The starting design was a 93-residue helical minibinder, lying against a stretch of loops and a short helical segment of a bacterial uroporphyrin-III C-methyltransferase. The structures and binding changes described here are a computational model's predictions, and none was observed experimentally.

The target sequence: MASFVLKRVYEQPAATDGKRILVDRLWPRGISKEKAHIDLWLKEIAPSDALRKQFHGKPDDWDAFCGAYADELTSETAQVAARELAQHLREGPVTLLYAARDEERNNAVALKIWLEKQGSLR

The starting binder: MSDYERVLELVDEFFASEEVAERYRRKFAEGEEPGAPVVDEAVDLVLEFMRRKGFAKLAKKYAEDEGDAMSLRYVVLHPLSKLYEEFERRRRQ

Here is the predicted structure of the unmutated complex.
């Protein structure tokens, strides 16, 4: 069974990345669209700006962030985006790209955890 | 008061200016959206505002540290998004 790979958008692209999907609301600073090798910018699945503002710099609040983000992911817009992600994963490898410096506690990690709990990934 | 709390206050103060709000309402009326180009312009103006208010060290931190710079982009996006939602609401009326 395929699963989503996570990678900082600033790391070098690799052929093994498969479909490279950016899951941040804002385009990463300092990367041109021509040089990014980003196949899809799926900003509709990103956490809201309010949620990002609320939890910035609060790694001890990780479980609360994941819960709040999971609540946002129940919206119709996010559900459409989640189905699109699942379809891409059925077609081949998918790498979720993110800009955050903390590689262990970021929105892409939270999204992957949430997606793995949904039946649509199996 | 943490650095982040200070930044939140300064951004609130920056966007409390009617001149600033009108600047971004005009951009939205011209068809722009609060995406990265608009956000990054606003970030540059906020950093300059912080320097003028006497917070040059804080402005340097939030311009140069990757994590803090990322944070500032989203802090600035929030009021821009609210202005855009208001603009969209009025346009439908």
């Amino acid at each position: 069974m395929a699963s989503f790979v996570l990678k900082r958008v600033y790391e070098q692209p690799a052929a093994t990345d498969g479909k490279r999907i950016l899951v941040d609301r804002l385009w990463p600073r300092g990367i041109s669209k021509e040089k990014a090798h980003i196949d899809l910018w799926l900003k509709e699945i990103a956490p809201s700006d309010a949620l990002r503002k609320q939890f910035h710099g609060k790694p001890d609040d990780w479980d609360a962030f994941c819960g709040a983000y999971a609540d946002e992911l129940t919206s119709e817009t996010a559900q459409v985006a989640a189905r699109e992600l699942a379809q891409h994963l059925r077609e081949g490898p998918v790498t979720l790209l993110y800009a955050a410096r903390d590689e262990e506690r970021n929105n892409a990690v939270a999204l992957k955890i949430w997606l793995e709990k949904q039946g649509s990934l199996r | 008061m943490s650095d982040y709390e200070r930044v939140l206050e300064l951004v609130d103060e920056f966007f409390a200016s009617e001149e600033v709000a009108e600047r971004y309402r005009r951009k939205f009326a011209e068809g722009e959206e609060p995406g990265a180009p608009v956000v990054d312009e606003a970030v540059d103006l906020v950093l300059e505002f912080m320097r003028r208010k006497g917070f040059a060290k804080l402005a340097k931190k939030y311009a140069e540290d990757e994590g803090d710079a990322m944070s500032l982009r989203y802090v600035v996006l929030h009021p821009l998004s609210k202005l855009y939602e208001e603009f969209e609401r009025r346009r439908r009326q």

Most of the contact came from the binder's fifth helix. Its R73, Y74 and L77 gathered around target L26, its S71 and H78 met the target's D49 to H56 segment, and its E66 formed a salt bridge with target R8. Just before that helix, binder D65 paired with target R101. The third helix brought D40 and D44 up to target R29, while the first laid Y4 and L8 beside target K53.

The first step, M70D, improved predicted binding. The methionine, on the fifth helix, had rested against target A99. The aspartate instead formed a salt bridge with target R52, which also gained a hydrogen bond from binder Y74. A carboxylate probably made better use of this arginine-rich surface than a hydrophobic side chain did, and the variant became the working design.

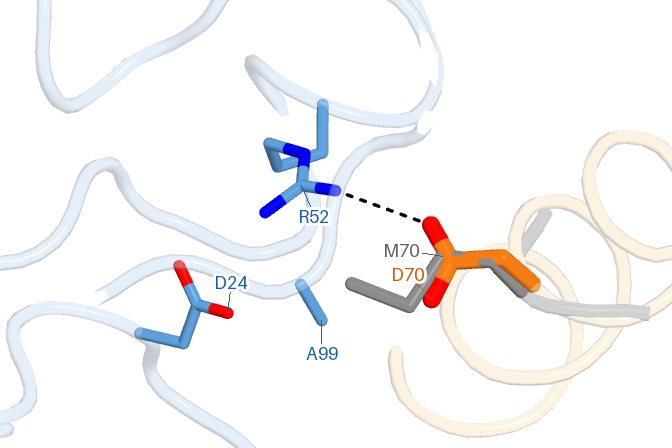
M70D near target D24, R52 and A99, with the old side chain in gray, the new one in orange and target residues in blue. Throughout, dashed lines are the polar contacts of just the one model drawn; the description keeps to bonds found in a majority of the models.

R73K came next and greatly reduced predicted binding. The binder's arginine had lain against target L26 and R29 and hydrogen-bonded to the backbone of target W27. With lysine, the model could not place the binder reliably. Since the charge was conserved, the arginine's reach or its flat, hydrogen-donating guanidinium seemed to be what mattered, and it was retained.

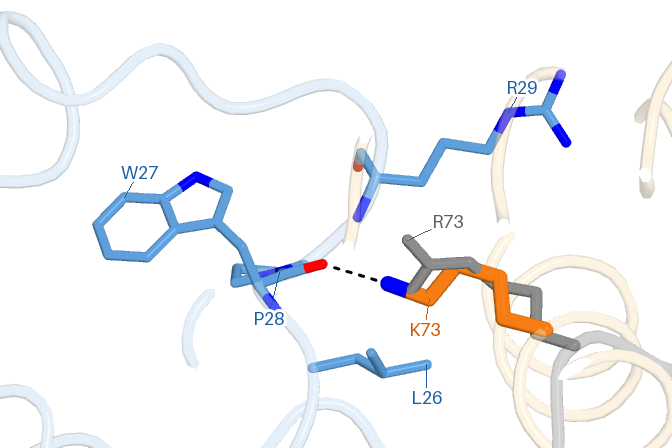
R73K beside target L26, W27, P28 and R29.

On the first helix, L8K underperformed the working design in silico. The lysine lay against target K53 just as the leucine had, but put one positive charge beside another. That repulsion was the likely cost, and the change was dropped.

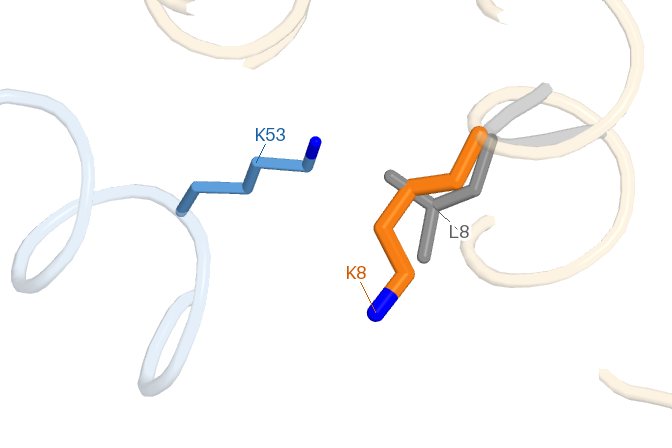
L8K next to target K53.

With E66G+L77A, predicted binding was sharply reduced, and no dependable docking emerged. Glycine removed the carboxylate that had paired with target R8, and may have loosened the fifth helix. Alanine cut back a side chain that had fitted against target R25, L26 and D49. Either loss could have been responsible, and neither change was kept.

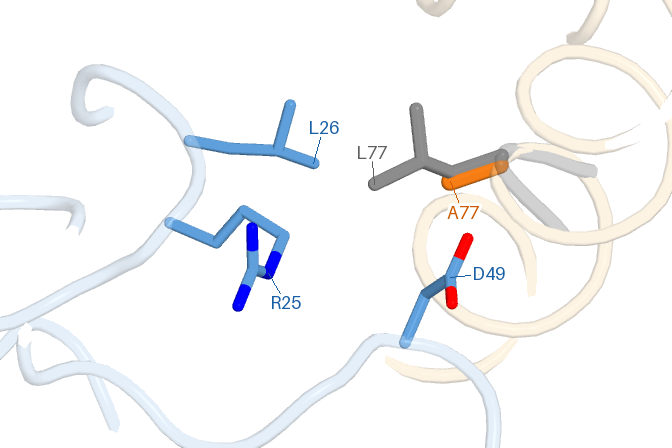
L77A with target R25, L26 and D49, the variant superimposed on the earlier design's pose.

The charge reversal R73E underperformed badly in silico. Binder R73 sat close to the like charge of target R29, so an acid might have seemed a natural fit, yet the complex no longer had a well-defined arrangement. Glutamate cannot donate a hydrogen bond to the backbone of target W27, and any attraction to R29 apparently failed to compensate. The working design stayed as it was.

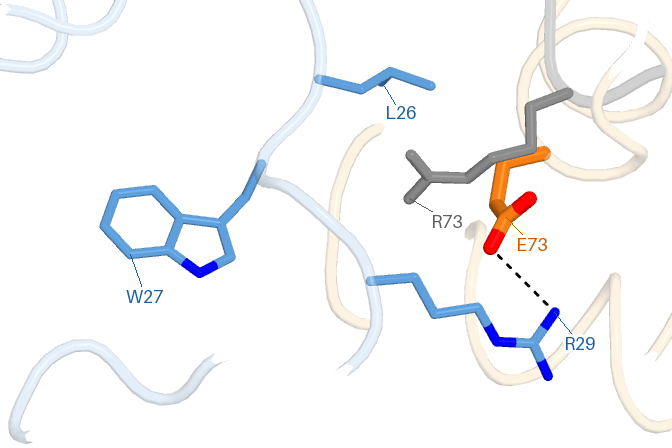
R73E facing target L26, W27 and R29.

R73W reduced predicted binding by a wide margin and was also discarded. Tryptophan offers a flat surface and a hydrogen-bond donor, but the binder's placement again became uncertain. The rigid ring presumably could not follow the arginine's path between target L26 and R29 to the loop backbone.

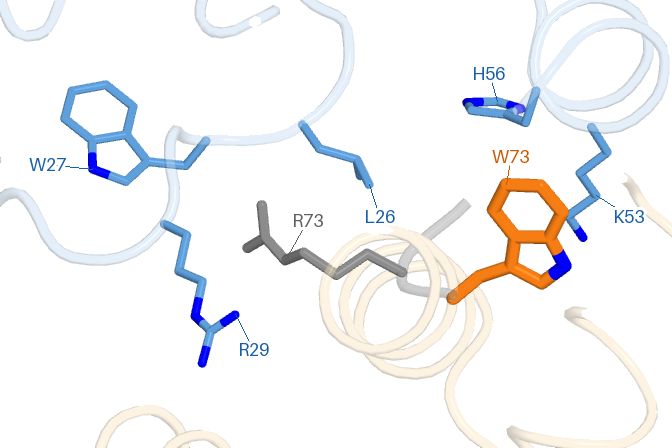
R73W shown with target L26, W27, R29, K53 and H56.

The next step, S71E+H78Y, strongly outperformed the working design in silico and replaced it. Both changes lay on the fifth helix. Glutamate kept the serine's hydrogen bond and packing with target H56, and tyrosine covered target D49, A50 and K53 as histidine had, though the backbone hydrogen bond to D49 disappeared. The backbone of binder P34 gained a hydrogen bond to target R25. Meanwhile binder Y4 and L8 lost their contacts with target K53, and binder Y74 came away from D49. The larger ring may have covered the target helix better, and the acid may have suited the basic surroundings, but the contacts did not explain so large a gain or say which change supplied it.

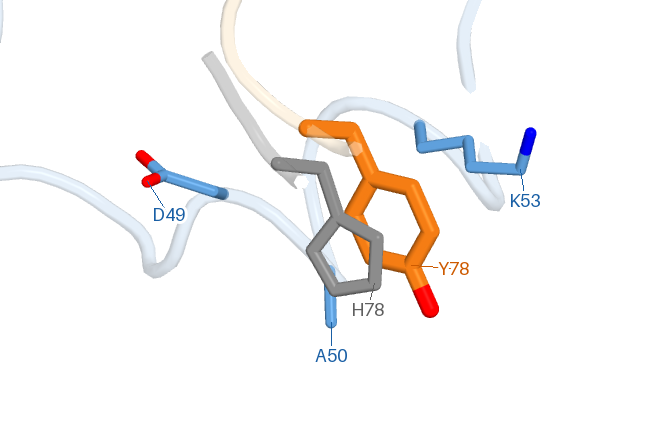
H78Y against target D49, A50 and K53.

L45E+A69Y left predicted binding much reduced and was set aside. Position 45, on the binder's third helix, made no lasting contact with the target as either residue. On the fifth helix, A69 had only grazed target R29, whereas the tyrosine pressed against it. Binder R73 lost its own contact with R29, and the salt bridge from binder E66 to target R8 broke. The ring may have come between the arginines, while losing the leucine may have disturbed the binder's fold.

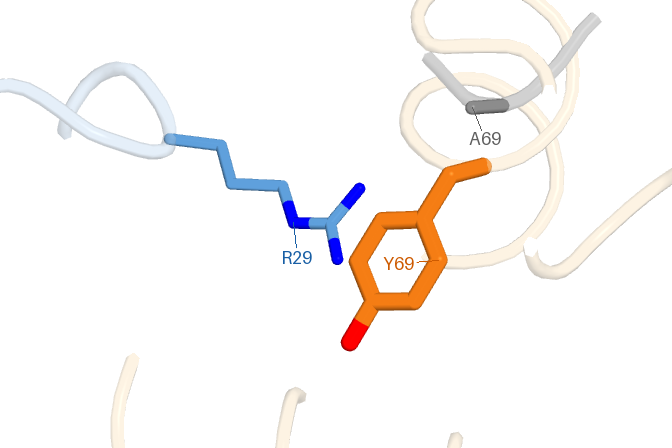
A69Y beside target R29.

In a different pairing, E64D+A69Y underperformed in silico, though less severely. Position 64, on the binder's fourth helix, had no stable target contact before or after, and Y69 again took target R29 away from binder R73. The recurrence cast suspicion on the tyrosine, although it was never tested alone. Neither change went forward.

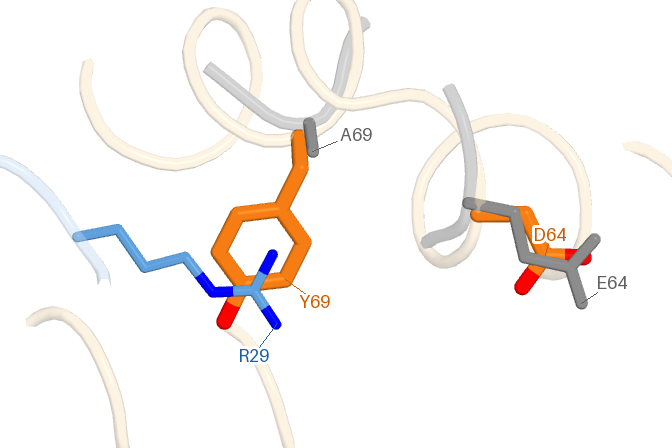
E64D+A69Y, with target R29 drawn.

For E66D+R73L, predicted binding was heavily reduced and the model found no convincing pose. Leucine had no side-chain donor for the backbone of target W27, and the shorter aspartate may have struggled to reach target R8. The earlier changes at 73 suggested that losing the arginine was explanation enough, so the effect of E66D remained unknown. Both were dropped.

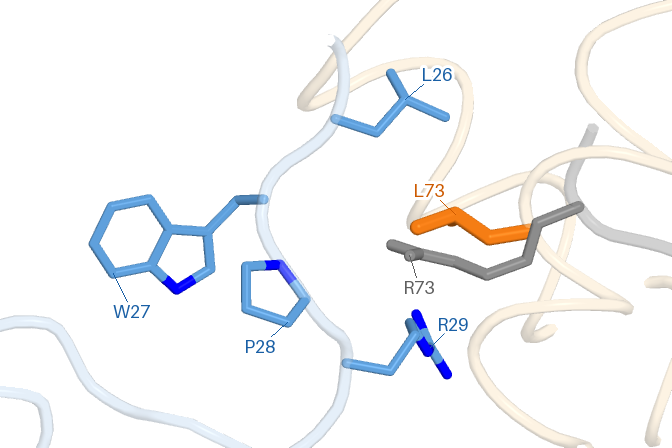
R73L alongside target L26, W27, P28 and R29.

G35M+R73Y greatly underperformed the working design in silico, with the binder shifting on the target. Its loop residue G35 had only brushed target R25 and L26, while the methionine reached target W27 and K33. Y73 lay on target P28 and R29 and bonded to the backbone of P28 rather than W27. Binder E33 and D70 found salt bridges with target K33 and R29, respectively, but binder P34, V39 and D65 let go of target R25, L26 and R101. The new contacts seemed a poor exchange for the original seating, and the variant was not kept.

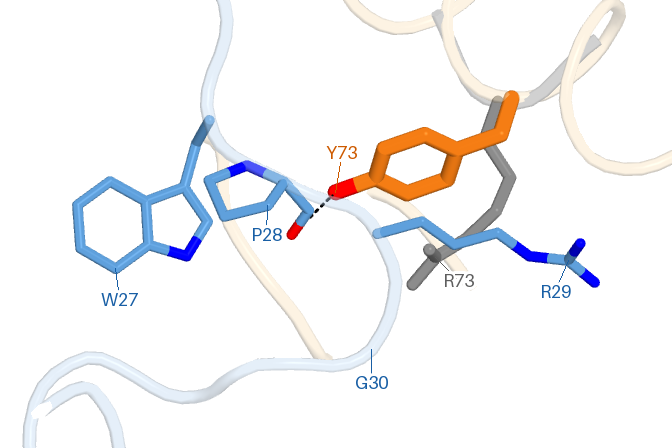
R73Y with target W27, P28, R29 and G30, the old binder superimposed on the new pose.

Near the start of the fifth helix, G67D reduced predicted binding steeply. The glycine had scarcely reached target R101, and the aspartate packed against it and formed a salt bridge. However, binder D65 lost its bridge to the same arginine. The change thus appeared to swap partners while adding bulk in a possibly tight spot, and glycine stayed.

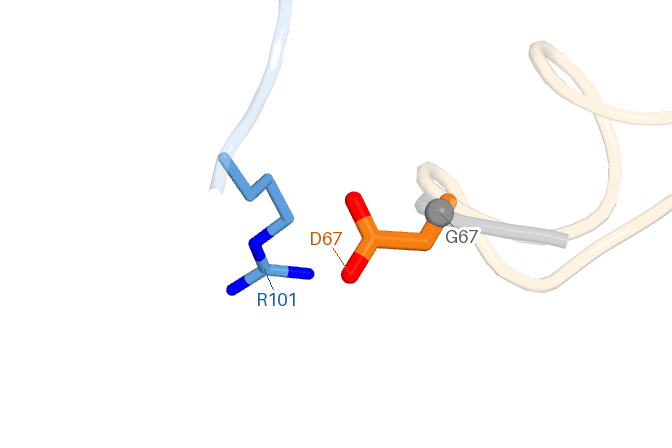
G67D next to target R101.

G67Y+Y74I underperformed by a large margin in silico and gave no trustworthy pose. Binder Y74 had nestled against target R25, L26 and R52 and hydrogen-bonded to the L26 backbone, which an isoleucine side chain cannot do. A bulky ring at 67 may also have crowded target R101. The two effects could not be separated, and both changes were abandoned.

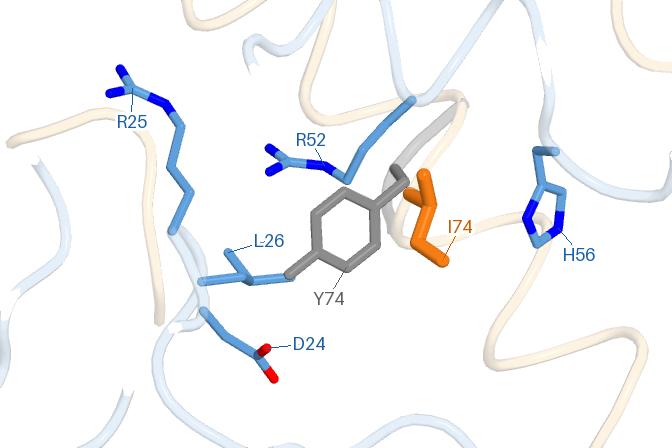
Y74I among target D24, R25, L26, R52 and H56.

Back on the first helix, L8D improved predicted binding and entered the working design. By then the leucine had no persistent contact with the target, whereas the aspartate hydrogen-bonded to target H56. Binder V7 and V75 also closed onto that histidine, and binder D12 formed a salt bridge with target K53. Taken with L8K, this suggested that an acidic face let the first helix settle against this basic patch.

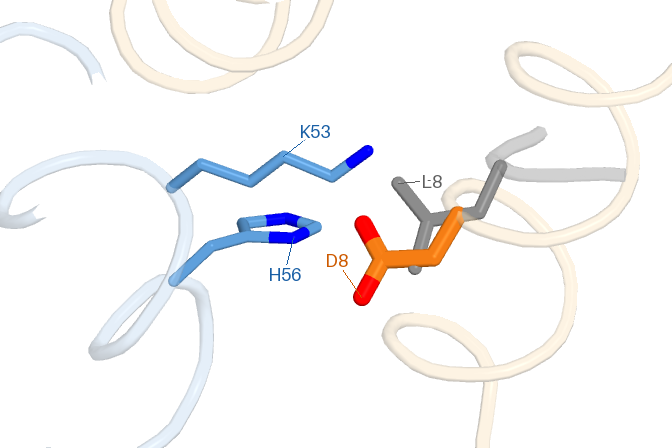
L8D near target K53 and H56.

With D12F+E71I, predicted binding was greatly reduced. Phenylalanine gave up the salt bridge to target K53 and found no regular partner. Isoleucine still touched target H56, as the glutamate had, and binder Y74 joined it there. But binder V7 and D8 lost their hold on H56, and binder Y4 left target G57. Removing the acids seemed to release the first helix, though neither change could be blamed individually, and the pair was rejected.

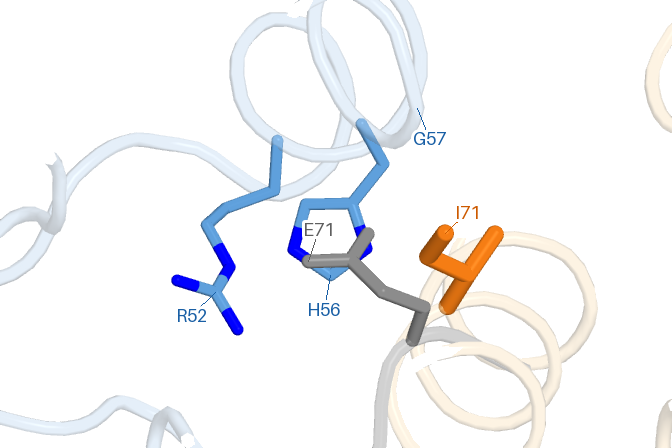
E71I with target R52, H56 and G57.

On the third helix, D40W substantially underperformed the working design in silico and was not adopted. Both aspartate and tryptophan lay against target R29, so the contacts alone did not account for the drop. Plausibly the negative charge had helped where target R29 and binder R73 came close together, or the ring was simply too large.

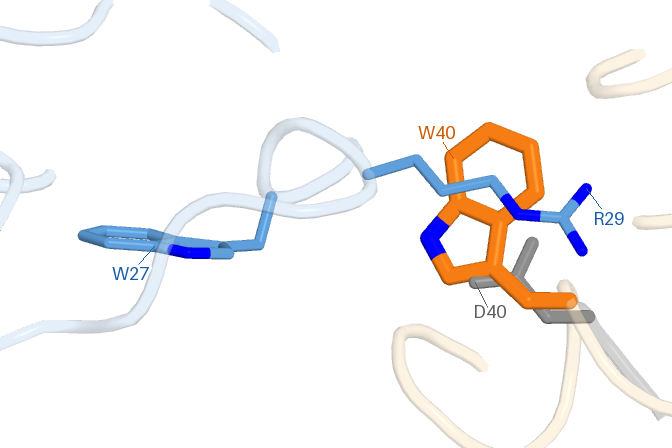
D40W beside target W27 and R29.

The best design overall carried L8D+M70D+S71E+H78Y. It far outperformed the starting design in silico, and its interface was predicted with confidence.

Its sequence: MSDYERVDELVDEFFASEEVAERYRRKFAEGEEPGAPVVDEAVDLVLEFMRRKGFAKLAKKYAEDEGDADELRYVVLYPLSKLYEEFERRRRQ

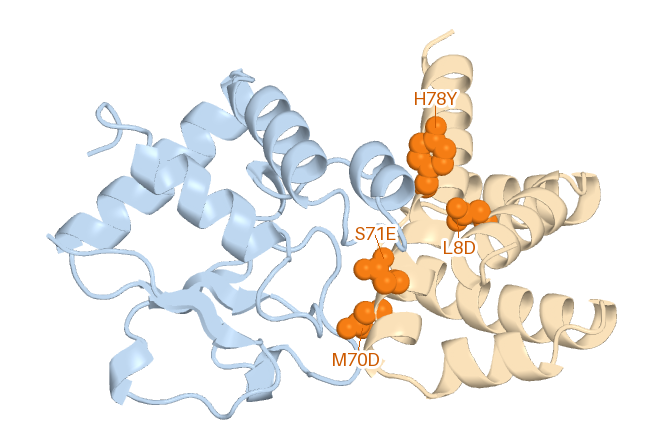
The whole final complex, with the target in pale blue, the binder in pale orange and the side chains that differ from the start as orange spheres.

Against this target, the predictions favored a binder that gripped the R25 to R29 loop precisely and presented acids to the basic surface around it. The binder's fifth helix carried the interface. Arginine at 73, bonded to the backbone of target W27, was the clearest requirement, since even lysine could not stand in for it. Binder Y74 and L77 supplied an aromatic hydrogen-bond donor and a hydrophobic side chain around target L26, although each was changed only as part of a pair. Glutamate at 71 and tyrosine at 78 were favored together along the target's D49 to H56 segment, and aspartates at 8 and 70 were each favored alone. Binder D12, D65 and E66, paired with target K53, R101 and R8, looked worth preserving, as did binder D40 beside target R29.

The predictions argued against a positive charge at binder position 8, against making 12 and 71 both hydrophobic, and against large rings near target R29, at 40 and probably at 69. They also favored leaving glycine at 67, where an added acid only took over a target arginine that already had a partner.